Notes on a minibinder for an Advenella esterase

The most distinctive residue of this site is an arginine on a strand of the target, a long, positively charged side chain that a binder can meet with an opposite charge, with greasy bulk, or with both. The target is an esterase from Advenella, and the binder is a designed miniprotein of 90 residues. Every structure and outcome described here was computed, and none has been measured at the bench.

Target sequence: MTDQTLPEHYRPLNRFSSFSDLTGPFYEKVVDGRHIGIGIRVEESHLNKVGVAHGGLIMTVADNAFGDAILNANEEPVSFVTMSLTCEFMSAVHAGDWLEATVDIQRKGKRVVFANCDLRVGDKKVAFATALFSMINTTKA

Starting binder sequence: MSIDDDMEVRRVSSGEERLYEVTALEGRSRVVVRADNEIEARSMGRSEILLALIAGGLPPDTDLEIFVDPDKPDPLDATVNGVPTVISLN

Folding the sequences together gives this model.
């Protein structure tokens, strides 16, 4: 039985794309005005044939978390594209789990951003992602 | 050759400190990263090496050593073909 209430400090995430609408709903965690991470309740529609969360869903959660972190790290609107994203799957994720993603931006320049992402269910790290993003047409050097 | 074809990860610290040397591209590229385990170290080292090659406009046969300082977000410090070099991310 899944818990339908959101964990403390989570609110619906403003959508970034039609793809996020198809795979969501996604939520953001905000504490005292600071954006902490992204969350999602894993549901039956997110499972692969084996009955665990699809690896593609987990990567989508990570990608949304990276996007949220980069947008919140910039005072002005920015555009960027993924150059590389890798994900290491460490433990299965099941329907009913609350999957959380927390991003740590490792290097941030005007042309390229490198970040990593911890994905957790409770205290358990279930996946680890790293990514490089190319910044597009950033305003004012 | 893909960076993934010959990547190696080796723990280079003892005790509670977790430092890993990640090498790639026939041993020509290397970086030491702090990570919780070899799996994460591989991913982080891969990204550091790719970032330096791309941002620096460097060919894959470059002799590259990257120095990671978590307190120094820009620029990326390296030696490029034996020469101390600062690779700009801007």
């Amino acid at each position: 039985m899944t818990d339908q209430t959101l964990p403390e400090h989570y609110r619906p995430l403003n959508r970034f794309s039609s793809f996020s609408d198809l795979t969501g709903p996604f939520y953001e965690k905000v504490v005292d005005g600071r954006h902490i991470g992204i969350g999602i309740r894993v549901e039956e529609s997110h499972l692969n044939k084996v009955g665990v969360a699809h690896g593609g869903l987990i990567m989508t959660v990570a990608d949304n978390a990276f996007g949220d972190a980069i947008l919140n790290a910039n005072e002005e609107p920015v555009s960027f594209v993924t150059m590389s994203l890798t994900c290491e799957f460490m433990s299965a994720v099941h329907a009913g789990d609350w999957l959380e993603a927390t991003v740590d931006i490792q290097r941030k320049g005007k042309r390229v951003v490198f970040a990593n992402c911890d994905l957790r269910v409770g205290d358990k790290k279930v996946a680890f992602a790293t990514a490089l993003f190319s910044m597009i047409n950033t305003t004012k050097a | 050759m893909s960076i993934d074809d010959d990547m190696e990860v080796r723990r280079v610290s003892s005790g509670e400190e977790r430092l890993y040397e990640v090498t790639a591209l026939e041993g020509r590229s290397r970086v030491v990263v702090r990570a919780d385990n070899e799996i994460e170290a591989r991913s982080m080292g891969r990204s550091e090496i790719l970032l330096a090659l791309i941002a620096g406009g460097l060919p894959p046969d470059t002799d590259l050593e990257i120095f990671v300082d978590p307190d120094k977000p820009d620029p990326l410090d390296a030696t490029v073909n034996g020469v101390p070099t600062v690779i700009s991310l801007n």

That arginine is R107 of the target. Around it lie more positive charge (K108, K110, R111 and K125), a greasy patch (M83, V112, F114, F128 and L132) and two acids, E88 and D118. In the starting model, the binder's first helix covered the strands. Its E48 formed a salt bridge with R107, its E40 and the nearby loop residue D36 did the same with K125, and its L51 packed against R107, V112 and L132. The binder's L76, on a strand, and L89, in the tail, also leaned on R107, while L89 and N90 bonded to the target loop at K110 and R111.

Round 1 changed L to T at position 50 and A to L at position 55, for a predicted loss, so the starting design remained the running best. Both residues sit on the binder's first helix. L50 had only grazed the target's S84 and L132, and T50 rested on L132. A55 had a backbone hydrogen bond to R111; L55 packed against V112 instead. The binder's R46 also lost its hydrogen bond to S84. The larger side chain at 55 may have crowded out the backbone contact.

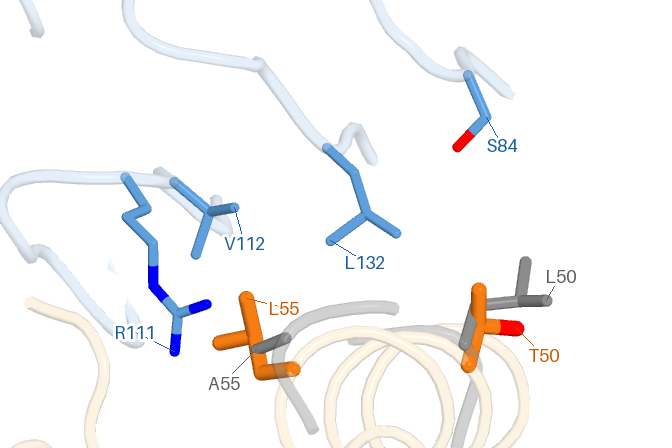
Close-up of L to T at position 50 and A to L at position 55, old side chains gray and new ones orange, with the target's S84, R111, V112 and L132 in blue. Only one of the repeated predictions is pictured each time, with dashes for its possible hydrogen bonds; the text goes by what most predictions agree on, which may be fewer bonds.

Round 2 changed L to E at positions 76 and 89, and the result was a large predicted loss; the running best was unchanged. Both leucines had packed on R107, and L89 also shared backbone hydrogen bonds with K110 and R111. With the two glutamates, the model no longer settled on a confident placement, so there are no new contacts to read. Opposite charges should attract here, so charge does not explain the result; the lost greasy bulk might.

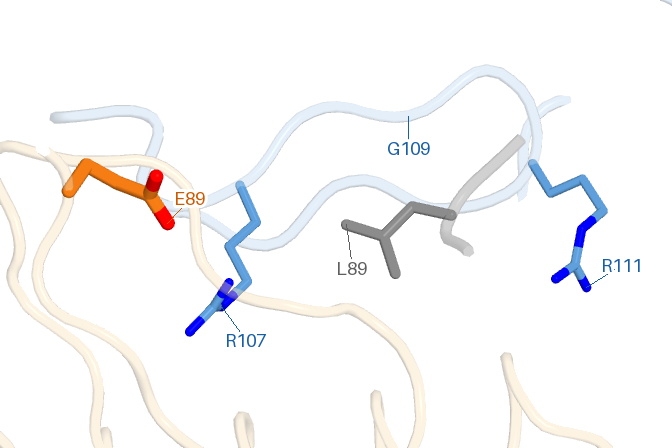
Close-up of L to E at position 89, laid onto the earlier design's pose, with the target's R107, G109 and R111.

Round 3 changed E to M at position 40 and L to E at position 50, a predicted loss that left the running best in place. On the helix, E40 had paired with K125 and packed on M90 and F128, though it sat near the like-charged D118. M40 still touched K125 and F128 but had no charge to offer the lysine, which may be what hurt. E50 gained a hydrogen bond to S84 and packed on L132, while R46 lost its own bond to S84.

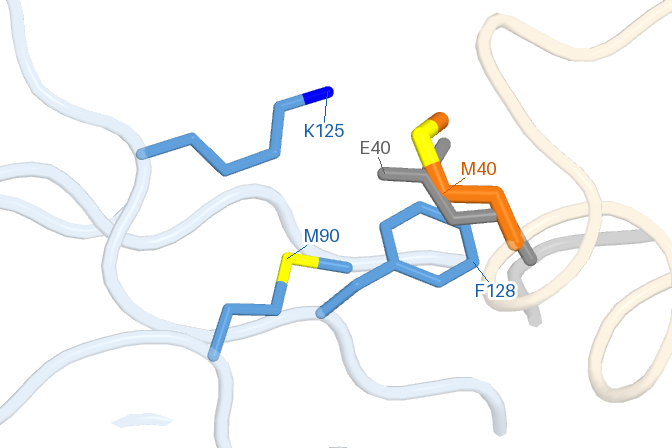
Close-up of E to M at position 40, with the target's M90, K125 and F128.

Round 4 changed D to A at position 74 and N to P at position 90. This was a large predicted loss, and the running best stood. D74, in a loop, had only brushed K108 and G109. N90, the binder's last residue, did more: its side chain bonded to the backbone of K110, and its own backbone bonded to R111. The changed design had no trustworthy placement. Proline has no side-chain group able to replace asparagine's hydrogen bond, a plausible part of the cost.

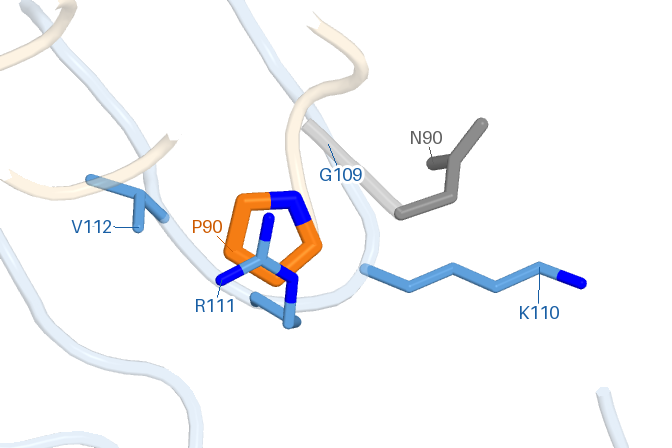
Close-up of N to P at position 90, laid onto the earlier design's pose, with the target's G109, K110, R111 and V112.

Round 5 changed S to R at position 47 and A to S at position 55, with a large predicted loss; nothing was carried forward. S47 had sat against F114 with a hydrogen bond to T130, and A55 had its backbone bond to R111. Again the model gave no placement to rely on. Arginine is far larger than serine, and there may be no room for it beside F114.

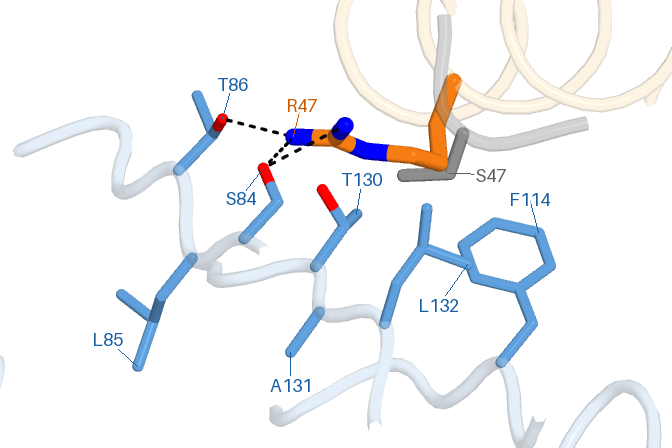
Close-up of S to R at position 47, with the target's S84, L85, T86, F114, T130, A131 and L132.

Round 6 changed L to T at position 89 and N to L at position 90, a predicted loss, and the running best stayed put. T89 only skimmed R107 and G109, where leucine had packed on R107 and held K110 and R111 through its backbone. L90 leaned on R107 but kept none of asparagine's hydrogen bonds. The pair seems to have put a small side chain where bulk was useful and a greasy one where polarity was.

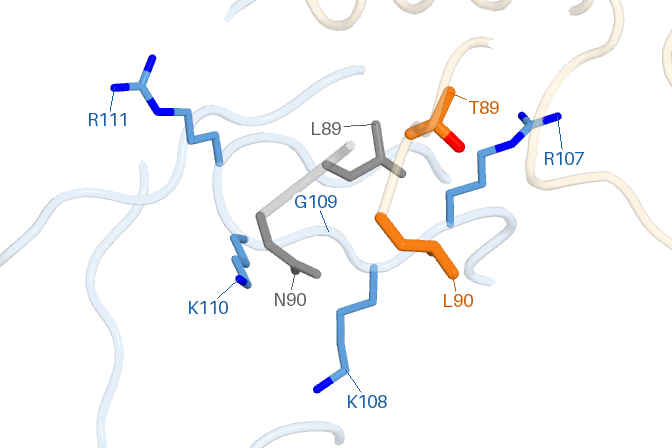
Close-up of L to T at position 89 and N to L at position 90, with the target's R107, K108, G109, K110 and R111.

Round 7 changed R to Y at position 46 and P to M at position 73, for a predicted gain, and this design became the running best. On the helix, Y46 packed on T86 in place of arginine's hydrogen bond to S84. In a loop, P73 had hardly met R107; M73 packed on I105 and R107 and shared backbone hydrogen bonds with K108. The binder's M44, previously against F128 alone, now also reached Q106, F114 and N116. Methionine's longer greasy side chain may have helped, but the two changes were not separated.

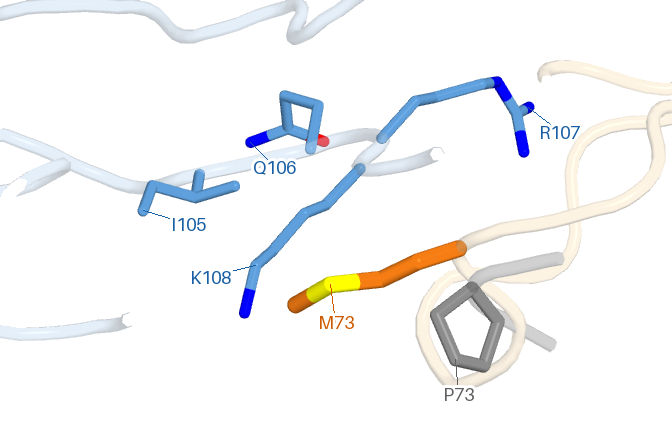
Close-up of P to M at position 73, with the target's I105, Q106, R107 and K108.

Round 8 changed M to F at position 44 and E to L at position 48, a predicted loss, so the round 7 design stayed the running best. F44 kept all of methionine's neighbors and added T130. L48 still packed on F114 but gave up the salt bridge with R107, and L51 no longer packed on that arginine. Losing the negative charge beside R107 is a reasonable suspect, although S43 also exchanged its hydrogen bond to E88 for bonds to T86 and T130.

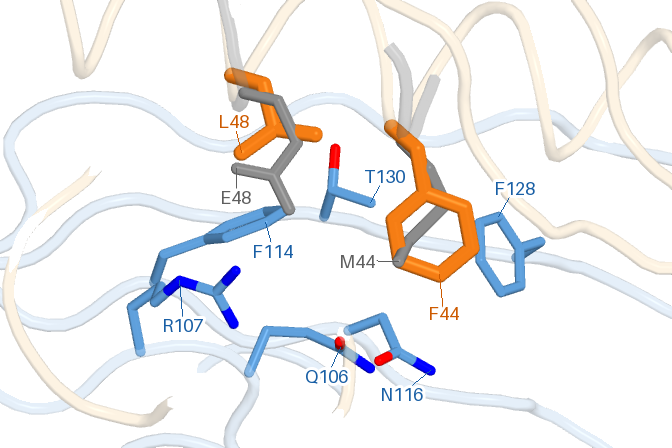
Close-up of M to F at position 44 and E to L at position 48, with the target's Q106, R107, F114, N116, F128 and T130.

Round 9 changed E to Q at position 40 and Y to F at position 46, and the computed result was a large predicted loss; the running best did not move. Q40 packed only on F128, without the salt bridge to K125, as would be expected of an uncharged side chain. F46 packed on T86 just as tyrosine had. M44 lost its contacts with Q106, F114 and N116, a shift that neither change plainly accounts for.

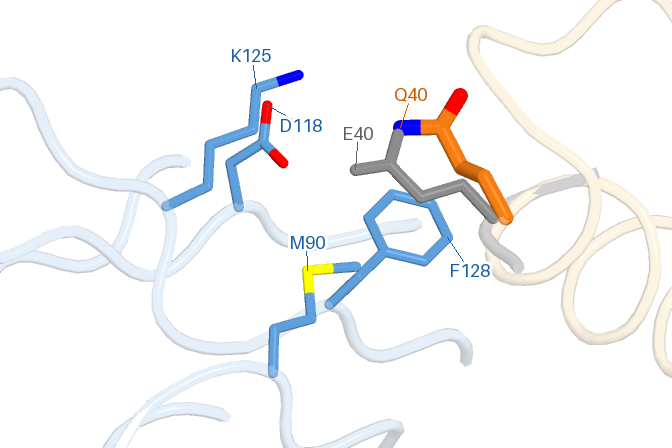
Close-up of E to Q at position 40, with the target's M90, D118, K125 and F128.

Round 10 changed M to L at position 44, Y to E at position 46 and S to R at position 88. It brought a large predicted loss and no new running best. M44 had been packing on Q106, F114, N116 and F128, Y46 on T86, and S88, on the binder's last strand, had a backbone hydrogen bond to R111. No dependable placement emerged, so the three cannot be told apart. Arginine at 88 would bring positive charge toward R111, and repulsion may have contributed.

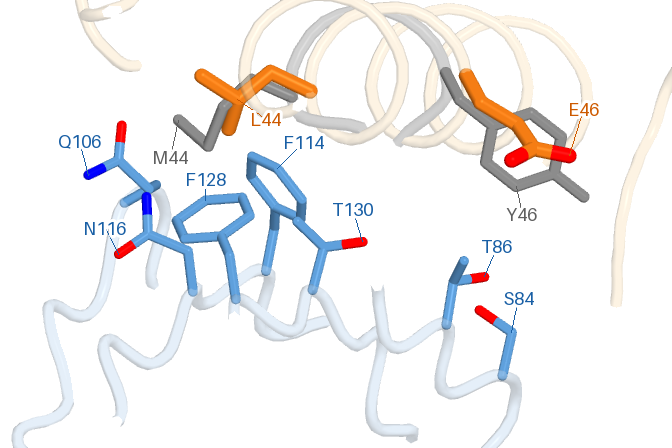
Close-up of M to L at position 44 and Y to E at position 46, with the target's S84, T86, Q106, F114, N116, F128 and T130.

Round 11 changed E to P at position 38 and E to Y at position 48, a predicted gain, and the new design became the running best. Neither residue at 38 had a steady contact with the target. At 48, the salt bridge with R107 gave way to packing on that arginine, contact with F114 was kept, and a hydrogen bond to Q106 appeared. The backbone of D69 also bonded to R107, and M73 reached Q106. Tyrosine combines a broad aromatic ring with a polar group, which may suit this mixed spot.

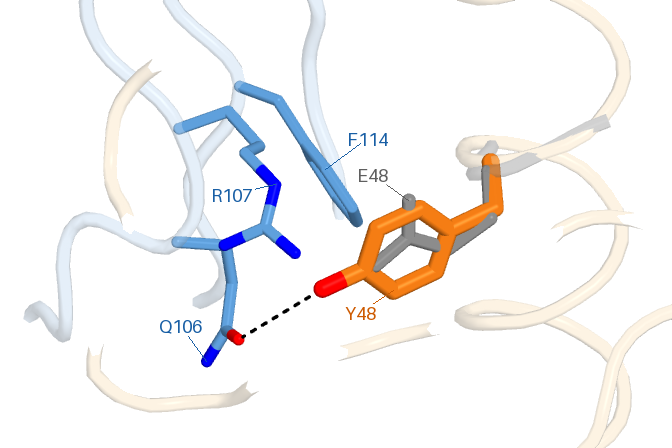
Close-up of E to Y at position 48, with the target's Q106, R107 and F114.

Round 12 changed Y to R at position 46, S to A at position 47 and P to T at position 75, another predicted gain, and all three were carried into the running best. R46, the starting residue restored, hydrogen bonded to both S84 and T86. A47 still packed on F114 without serine's bond to T130, which S43 now made while dropping its bond to E88. T75, on a strand, bonded to R107 through its backbone. Arginine's polar end suits the two hydroxyl-bearing residues, but the gain belongs to the set.

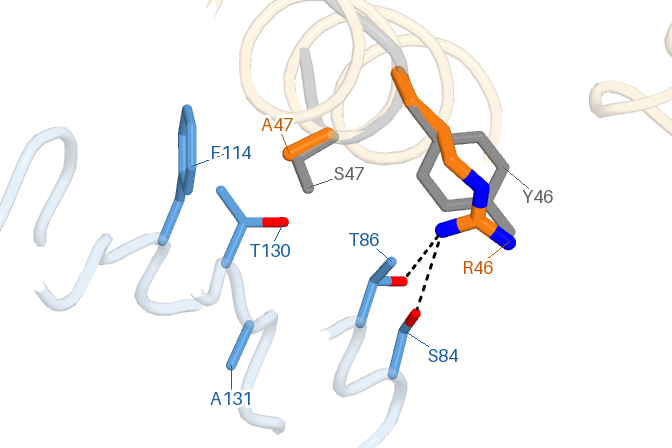
Close-up of S to A at position 47 and Y to R at position 46, with the target's S84, T86, F114, T130 and A131.

Round 13 changed E to P at position 40 and N to P at position 90, for a large predicted loss, with the running best kept as it was. P90 formed backbone hydrogen bonds with K110, R111 and V112, so the tail still held the loop, though without asparagine's side-chain bond. P40 touched only F128. M44 lost Q106 and F114. The missing charge opposite K125 is a likely contributor.

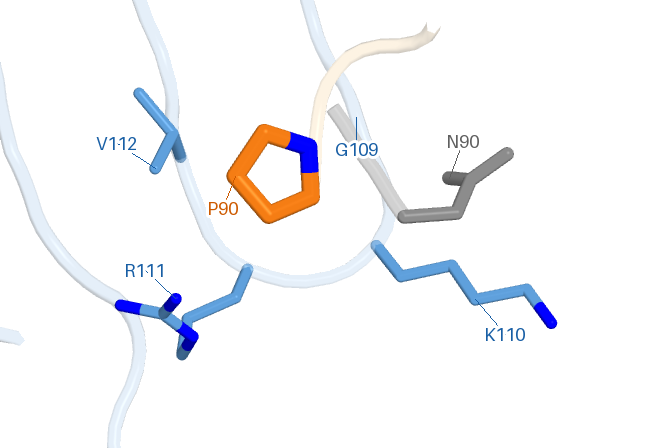
Close-up of N to P at position 90, with the target's G109, K110, R111 and V112.

Round 14 changed S to A at position 43 and M to L at position 73, with essentially no predicted change, and the running best was retained. A43 still packed on F128 but lost the hydrogen bond to T130. L73 kept its backbone bonds to K108 but not methionine's packing on I105, Q106 and R107. The contacts alone do not explain why these losses cost so little.

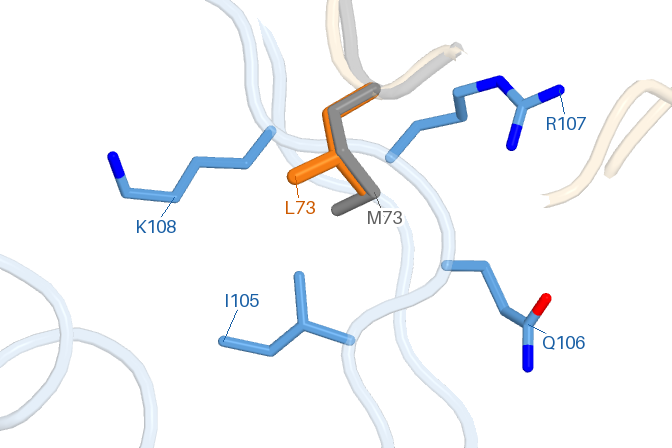
Close-up of M to L at position 73, with the target's I105, Q106, R107 and K108.

Round 15 changed L to P at position 50 and L to M at position 76, and a large predicted loss followed; the running best stood. P50 had no steady contact, and M76 barely met R107, where leucine had packed. S43 lost its bond to T130, and M44 lost Q106 and F114. Proline is a poor fit within a helix, so a disturbed helix could explain the spread of these losses.

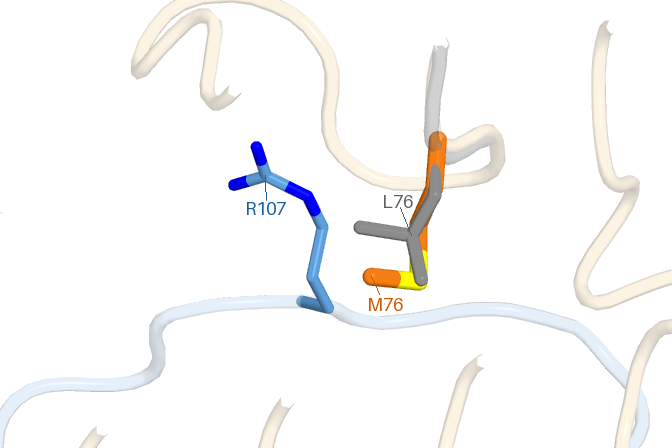
Close-up of L to M at position 76, with the target's R107.

Round 16 changed E to L at position 40 and L to F at position 76, a predicted loss that left the running best untouched. L40 packed on M90 and F128 but no longer engaged K125, in keeping with its lack of charge. F76 still packed on R107. Elsewhere, S43 traded its bond to T130 for one to E88, and T75 lost its backbone bond to R107.

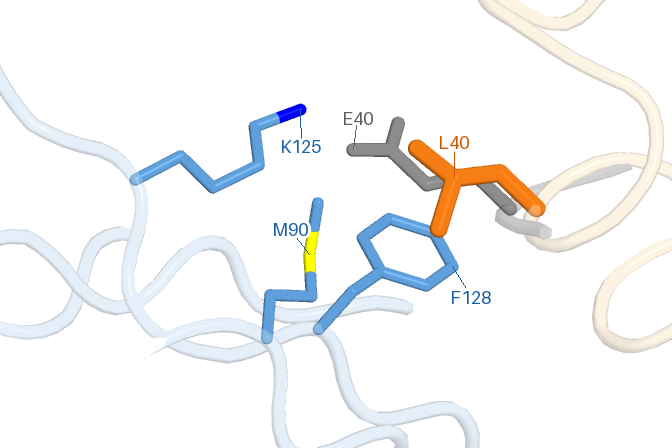
Close-up of E to L at position 40, with the target's M90, K125 and F128.

The overall best is therefore the design from round 12, a large predicted gain over the start. It differs from the starting binder by P38, A47, Y48, M73 and T75.

Final binder sequence: MSIDDDMEVRRVSSGEERLYEVTALEGRSRVVVRADNPIEARSMGRAYILLALIAGGLPPDTDLEIFVDPDKMDTLDATVNGVPTVISLN

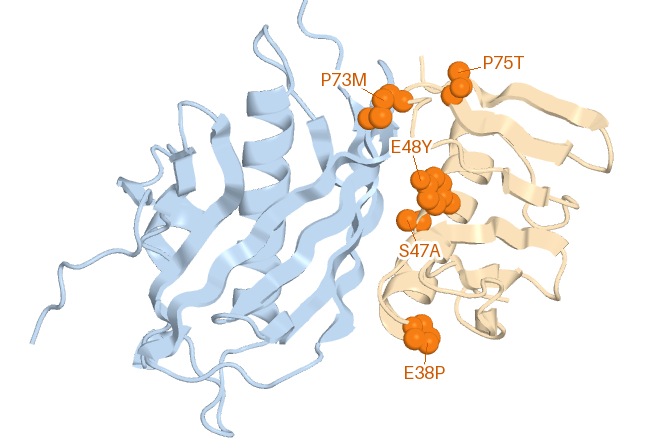
The whole final complex, with the target pale blue, the binder pale orange, and the side chains that differ from the start shown as orange spheres.

What this target wants, as far as the predictions go, is a helix that combines charge, greasy packing and small residues. They favor a negative charge at binder position 40, facing K125: methionine, glutamine, proline and leucine all came with losses, though always beside another change. At 48 they favor tyrosine against R107, F114 and Q106; leucine there appeared in a losing pair. Methionine at 44 is favored over phenylalanine or leucine, again without an isolated test. At 46, arginine and tyrosine both appeared in gains, phenylalanine and glutamate in large losses.

Small residues look best where the helix runs close: alanine at 47, where arginine came with a large loss, and alanine at 55, where leucine and serine both did poorly. Leucine at 50 touches little, yet threonine, glutamate and proline there all accompanied losses. Around R107, the predictions favor leucine at 76 and 89 and a greasy residue at 73, with methionine and leucine there nearly equal. Asparagine at 90 is worth keeping for its bonds to the K110 and R111 loop. The things to avoid are losing the acid opposite K125, putting bulk at 47, placing proline within the helix at 50, and adding positive charge near R111. Because nearly every round mixed changes, these are leanings to test one at a time.